Target, an oxidoreductase molybdopterin-binding domain-containing protein from Weeksellaceae: MKKIQILIFLFVFSSAFSQSDFKLKVSGDVLHPLEFTLSDLSKLKHKNASLKDKDGNTHIYSGIALQDILLKAGVPSGKELHGENLSKYLLVKCTDGYQVLFSLAELDPSIADKNIIIADSVDGKPLPDAKGPLRIVAEGEKKPARSPYQVAALVIGKINK

Starting design, a 91-residue minibinder: SEEDNSEEGKKRRKEQFKYLAKVVEEYLEENPDGPLADLGRELRDAVAEARKNEGSQAMVEALFEAAMALILGDEAAVAKGIATYRELAAQ

In silico complex, binder last:
């Protein structure tokens, strides 16, 4: 007896196609909503941040200072980061529904001495497919809970009274 | 984007032109003799003109696209954004 094989058409949305169509979105309470391709981000100034991952090893990430992305959208900084602007926040949204929050103040080098980047590489290589294409790396925190993988959107909000 | 002609919409556009001017000026300070410096100065002057004339939201968007293209080194996209602005300003 011959087995009948059913042809299955797979509609493959390849990870390579997904990577080439990826856009980081910056929105919310901003003067200039933005979208960045991975190519766009690669042209911006990069800096390093280190993180001790769950494997127990320290890894060197490279990416853009998170505030530098926000500044291009017209988010208040430096001298303008006072009064009601101090109650504004960044909500980081990831493709799996994970979310983390930063104050604008902790991202601003005129106020805080923190190194927080949006990274596109680790140890000189692109992020692994399962973790990429972008990760927040909040250097110096005891747990990587605010260093999420698969970042897709940056949303600026304001706390209402 | 739709044109918001309320007082809040007009104030927002003034802030947008102010930030546009800052972005382009900072680029030129860092790149005064770079290959896009002449286009960058043309963009600076276009932003100043739009700001003085209380330009539309469509002008903000065209000039912002040009400013982002300037930062990313895309000469053709800078020129296109300036040309779009000029078409809007001529209406």
């Amino acid at each position: 007896m011959k087995k009948i094989q059913i042809l299955i058409f797979l509609f493959v949305f390849s990870s390579a196609f997904s990577q080439s169509d990826f856009k980081l979105k910056v929105s919310g309470d901003v003067l200039h909503p933005l979208e960045f391709t991975l190519s766009d981000l690669s042209k911006l100034k990069h800096k390093n941040a280190s993180l001790k991952d769950k494997d127990g090893n320290t890894h060197i990430y490279s990416g853009i200072a998170l505030q530098d992305i926000l500044l291009k959208a017209g988010v208040p900084s430096g001298k303008e980061l006072h009064g009601e602007n101090l109650s504004k926040y960044l909500l980081v949204k990831c493709t799996d529904g994970y979310q983390v929050l930063f104050s604008l103040a902790e991202l601003d080098p005129s106020i805080a001495d923190k190194n927080i980047i949006i990274a596109d590489s680790v140890d000189g290589k692109p992020l692994p497919d399962a973790k990429g294409p972008l990760r927040i790396v909040a250097e110096g925190e005891k747990k990587p809970a605010r260093s999420p993988y698969q970042v897709a959107a940056l949303v600026i909000g304001k706390i209402n009274k | 984007s739709e044109e918001d002609n309320s007082e809040e919409g007009k104030k927002r556009r003034k802030e947008q032109f102010k930030y546009l001017a800052k972005v382009v000026e900072e680029y030129l300070e860092e790149n005064p003799d770079g290959p896009l410096a002449d286009l960058g100065r043309e963009l600076r002057d276009a932003v100043a003109e739009a700001r003085k004339n209380e330009g539309s939201q469509a002008m903000v968007e065209a000039l912002f696209e040009a400013a982002m293209a300037l930062i990313l080194g895309d000469e053709a996209a800078v020129a296109k954004g300036i040309a779009t602005y000029r078409e809007l300003a001529a209406q």

The site on the target took in a loop at V30, L31 and H32, the adjoining strand at L34, helical residues D40, K43 and K72, and another loop at G74. Binder helix 1 met the loops through R12, Q16 and Y19, while binder helix 3 laid F64, M68, I71 and L72 mainly across the strand and helices. All structures were predicted, and every effect reflects a computed assessment of the interface, not a measurement.

Trial 1 made Q16V in helix 1, where the glutamine had hydrogen-bonded to the backbone of target L31 and rested against L31 and H32. Predicted binding was reduced relative to the start, which remained the current lead. The variant could not be placed reliably on the target. Valine is short and has no polar group, so it probably could not replace the glutamine's hydrogen bond.

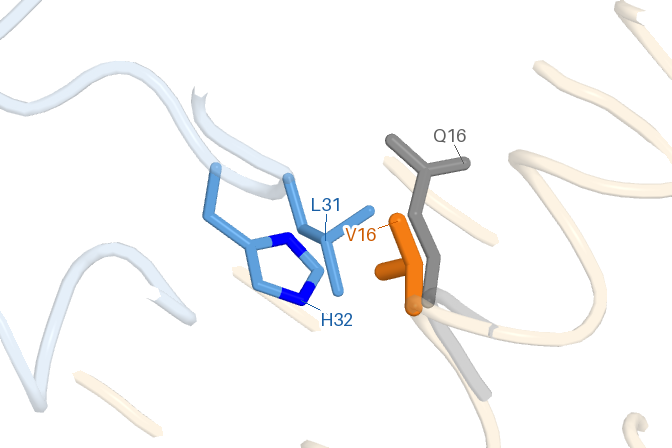
Q16V laid onto the starting pose beside target L31 and H32, with the old side chain gray, the new one orange and target residues blue. Only one of the repeated predictions is pictured each time, with dashes for its possible hydrogen bonds; only those that persist from model to model count as bonds in the text.

Trial 2 paired E15K with L20I in helix 1. E15 had only grazed target L31, as L20 had target H32. The pair improved predicted binding and became the current lead. K15 now packed against L31, I20 against H32, and binder R12 also settled onto L31. A closer fit around the loop was the likely cause, though neither edit could be credited separately.

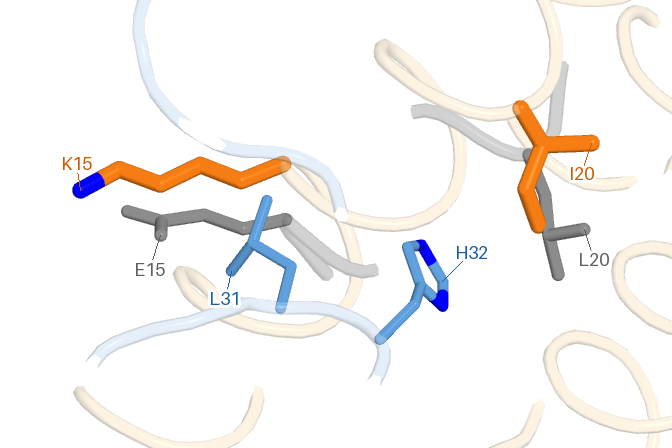
E15K and L20I with target L31 and H32.

Trial 3 tested Q16N. In the current lead, Q16 had its original contacts plus a hydrogen bond from its own backbone to target H32. Predicted binding was greatly reduced, and no dependable pose emerged. Asparagine keeps the amide but is one carbon shorter, which suggested that reach mattered as well as polarity.

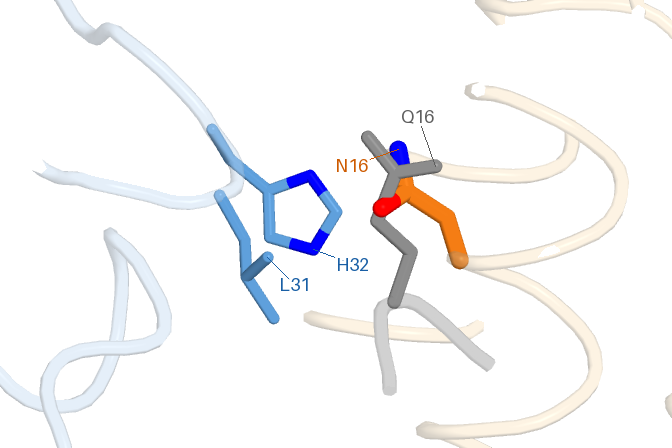
Q16N beside target L31 and H32.

Trial 4 moved to helix 3 with I71M, replacing an isoleucine that lay against target K72. This sharply reduced predicted binding and left the binder's placement uncertain. Both residues are hydrophobic, so the compact, branched shape of isoleucine may have suited this spot better than a long, flexible chain.

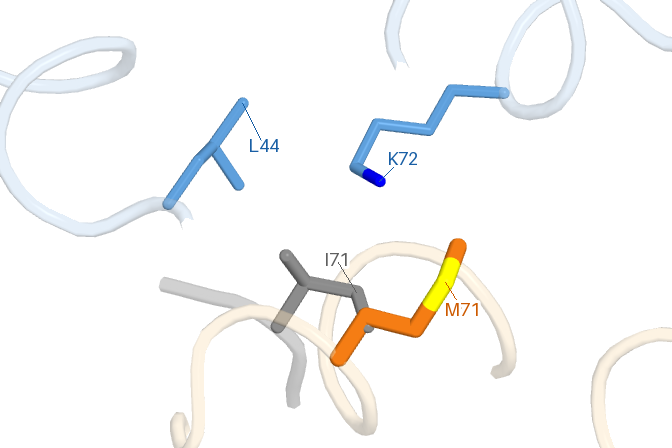
I71M near target L44 and K72.

Trial 5 combined Q16N with L72I. Q16 had held target L31 and H32, while binder L72 had rested on target D40 and K43. Predicted binding was greatly reduced, with no trustworthy complex to inspect. Since Q16N alone had already caused a large loss, the trial said little about L72I.

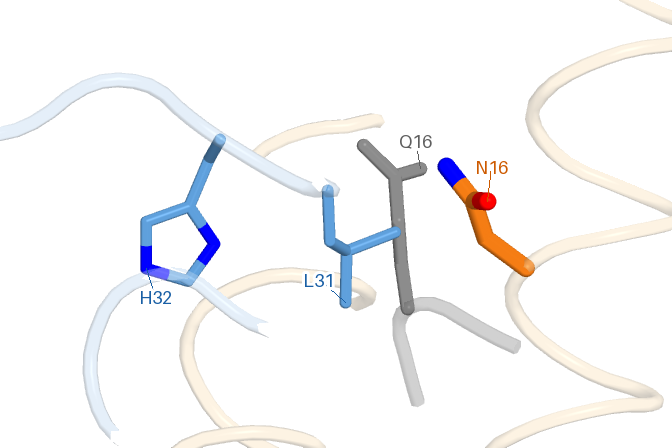
Q16N, one edit of the pair, with target L31 and H32.

Trial 6 made F64Y and L72T in helix 3. F64 had packed against target H32 and L34, and binder L72 against target D40 and K43. A large reduction in predicted binding followed, and the pose was unresolved. Each edit put a hydroxyl into a nonpolar side chain's place, and either or both could have disturbed the packing.

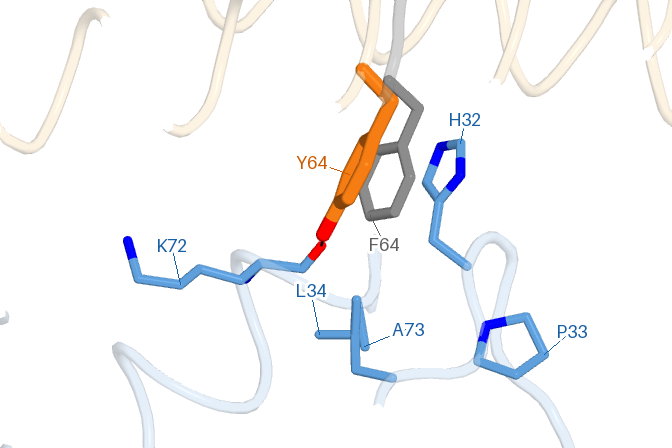
F64Y among target H32, P33, L34, K72 and A73.

Trial 7 took L72I alone, at the binder leucine that touched target D40 and K43. Predicted binding was strongly reduced. The binder had no well-defined position, although the edit only moved a branch closer to the backbone. Leucine's shape probably fitted better against the carbon portions of those charged target side chains.

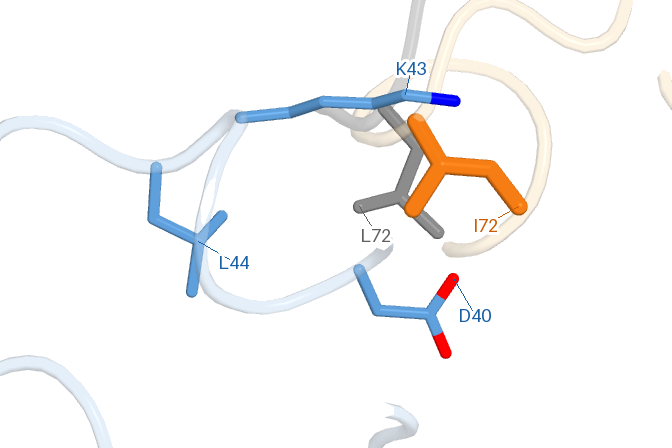
L72I facing target D40, K43 and L44.

Trial 8 introduced R12Y in helix 1, where arginine had hydrogen-bonded to the backbone of target V30 and leaned on L31. Predicted binding improved, and the edit joined K15 and I20 in the current lead. Y12 kept both interactions. Elsewhere, binder K22 formed a salt bridge with target E80, binder I71 reached target L44, and binder E26 approached the like-charged target D68. The rigid ring may have held the loop more steadily, but the local contacts alone did not explain the gain.

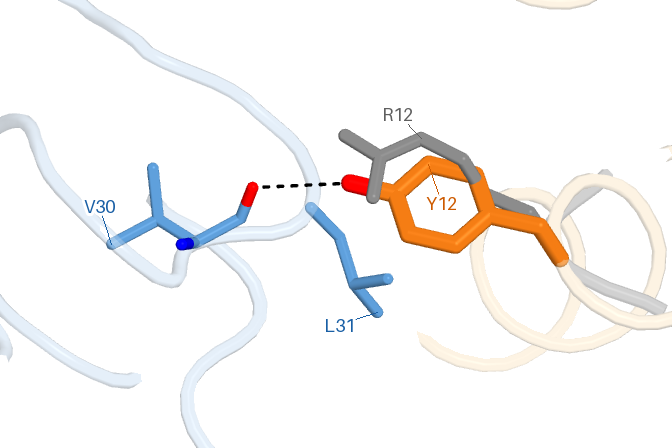
R12Y beside target V30 and L31.

Trial 9 combined A46L in helix 2 with I71E in helix 3. A46 had no lasting contact with the target, whereas I71 had packed against target L44 and K72. Together the edits greatly reduced predicted binding, and no reliable pose remained. A charge placed against hydrophobic L44 seemed the likelier problem, even with K72 nearby, but an effect of A46L on the binder's fold could not be excluded.

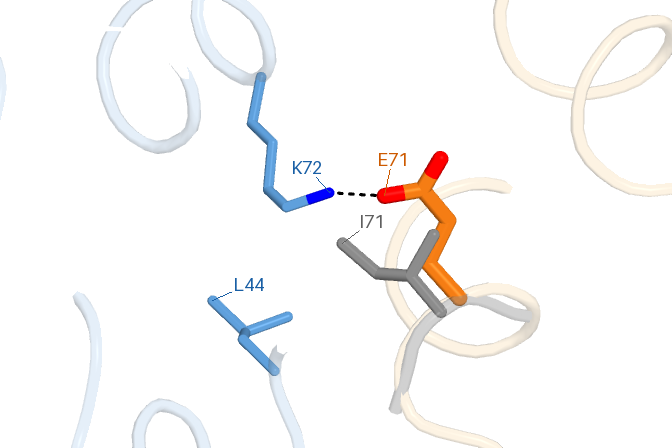
I71E near target L44 and K72.

Trial 10 tested F64Y by itself, changing the ring that sat on target H32 and L34. Predicted binding was much reduced, and the arrangement of the complex was uncertain. Tyrosine differs only by a hydroxyl, which perhaps lacked room or a hydrogen-bond partner at this position.

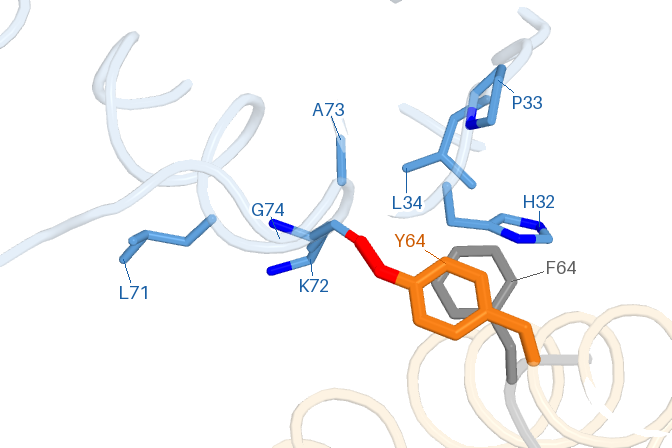
F64Y with target H32, P33, L34 and L71 through G74.

Trial 11 made Y19H in helix 1. In the current lead, the tyrosine had touched target L31, L71, G74, V75 and P76 and hydrogen-bonded to the backbone of S77. The edit improved predicted binding and was carried forward. H19 packed against target L31, H32 and G74 and hydrogen-bonded to the backbones of target L71 and K72. The salt bridges from binder K18 and K22 to target E80 disappeared, as did the bond from Q16's backbone to target H32. The smaller ring apparently placed its polar atoms well enough to outweigh those losses.

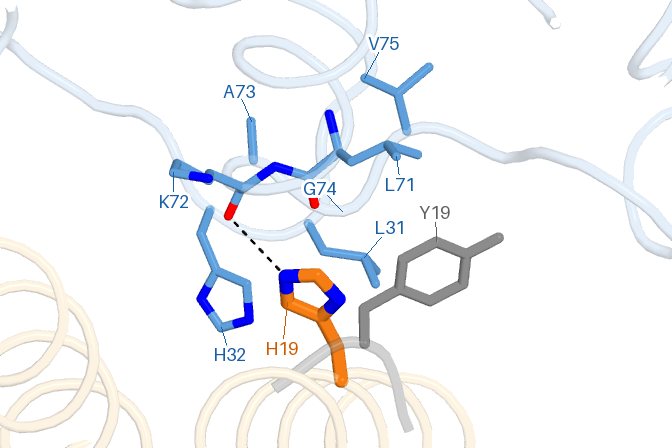
Y19H among target L31, H32 and L71 through V75.

Trial 12 tried V23L, at a helix 1 valine that made no consistent target contact. Predicted binding was improved, making this the current lead. L23 only brushed target K72. Binder H19 gained a hydrogen bond to the backbone of target G74, while binder I71 lost its contact with K72. With so little direct contact, the benefit may have come from a small shift in how the helices sat.

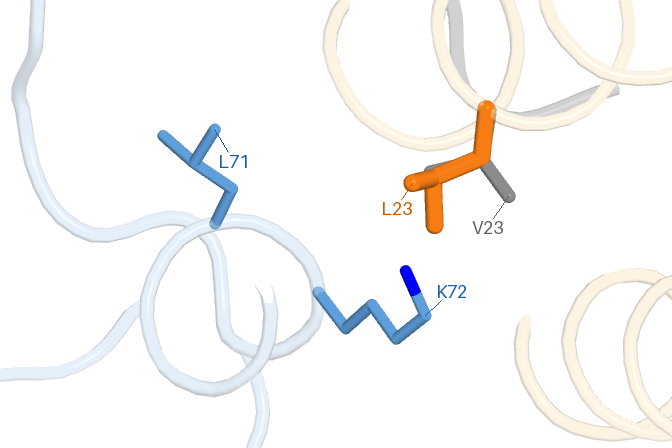
V23L near target L71 and K72.

Trial 13 made Q16G, removing the side chain that bonded to the backbone of target L31 and lay against L31 and H32. This reduced predicted binding. G16 scarcely reached H32, binder Y12 moved its hydrogen bond from the backbone of target V30 to that of L31, and binder L72 lost target K43. Glycine probably left a gap beside the loop and may also have loosened the helix.

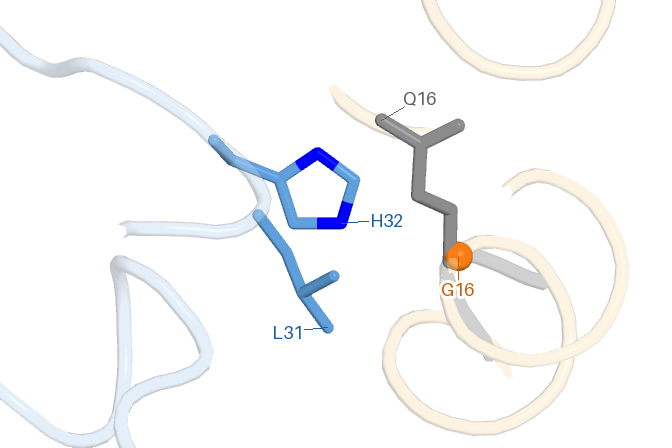
Q16G beside target L31 and H32.

Trial 14 paired I20L with M68F. I20 had packed against target H32, and M68 had spanned target L34, F36 and K72. Predicted binding was reduced. L20 made no sustained contact, and F68 kept L34 and F36 but lost K72. Binder Q16 and H19 also came away from target H32, and binder L72 from target K43. Leucine had engaged H32 poorly in the start too, but the bulkier ring at 68 could equally have shifted the fit.

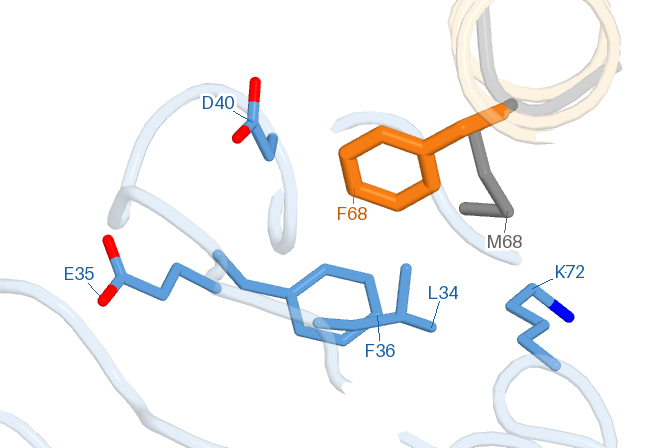
M68F with target L34, E35, F36, D40 and K72.

Trial 15 combined Q16N with E30A in helix 1. Q16 had bonded to the target L31 backbone and touched L31 and H32, while E30 had no regular target partner. The result was reduced predicted binding. N16 still touched L31 but lost the hydrogen bond and H32. Binder Y12 switched its bond from target V30 to L31, and binder H19 lost its packing with target H32 and its bond to the target L71 backbone. The shorter amide was the likely cause, although E30A was never tested alone.

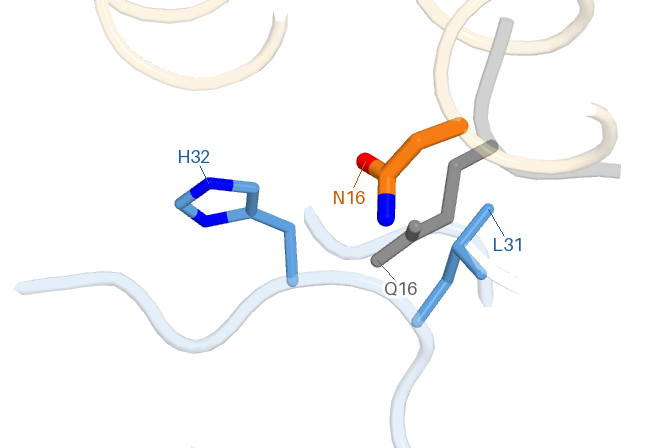
Q16N next to target L31 and H32.

Trial 16 made E54L in a binder loop that had no persistent contact with the target. Predicted binding was essentially unchanged, and the edit was not kept. L54 did not engage the target either, which probably explained why exchanging a charge for a hydrophobic group mattered so little.

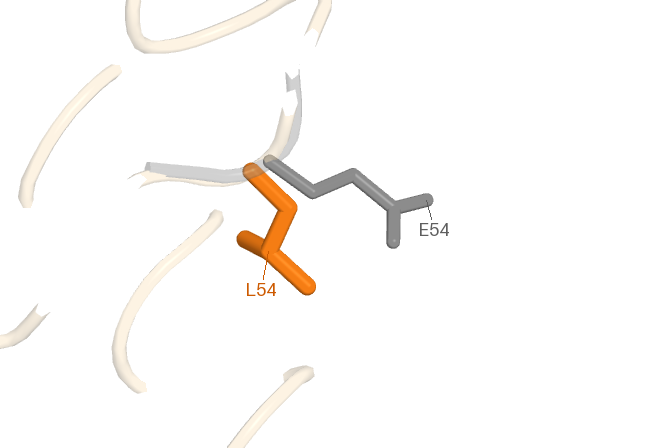
E54L, with no target residue close enough to be drawn.

The best design came from trial 12 and carried R12Y, E15K, Y19H, L20I and V23L. Its predicted binding was greatly improved over the start, and its interface was modelled with confidence.

Final design: SEEDNSEEGKKYRKKQFKHIAKLVEEYLEENPDGPLADLGRELRDAVAEARKNEGSQAMVEALFEAAMALILGDEAAVAKGIATYRELAAQ

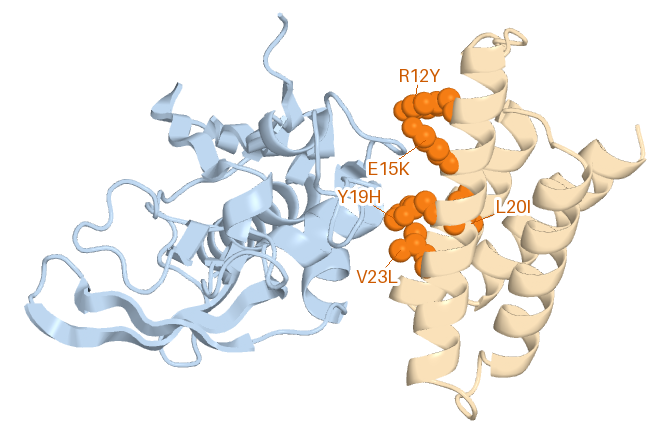
The final complex, with the target pale blue, the binder pale orange and side chains that differ from the start as orange spheres.

Overall, the predictions favored a binder whose helix 1 packed closely around target L31 and H32 while hydrogen-bonding to the target's backbone. That meant tyrosine at binder position 12 for target V30, glutamine at 16 for target L31, and histidine at 19 for target L71, K72 and G74. Binder K15 and I20 helped as a pair, and leucine was preferred to valine at 23. On helix 3, the predictions favored nonpolar side chains of particular shapes: F64 against target H32 and L34, M68 across target L34, F36 and K72, I71 near target L44, and L72 against target D40 and K43.

The changes to avoid were a shorter side chain at binder position 16, tyrosine at 64, methionine at 71 and isoleucine at 72. I71E, L72T, I20L and M68F were also disfavored, but only in combinations, so their individual costs remained uncertain. Even conservative exchanges at the interface could greatly reduce predicted binding, suggesting that length and branching mattered as much as chemical class.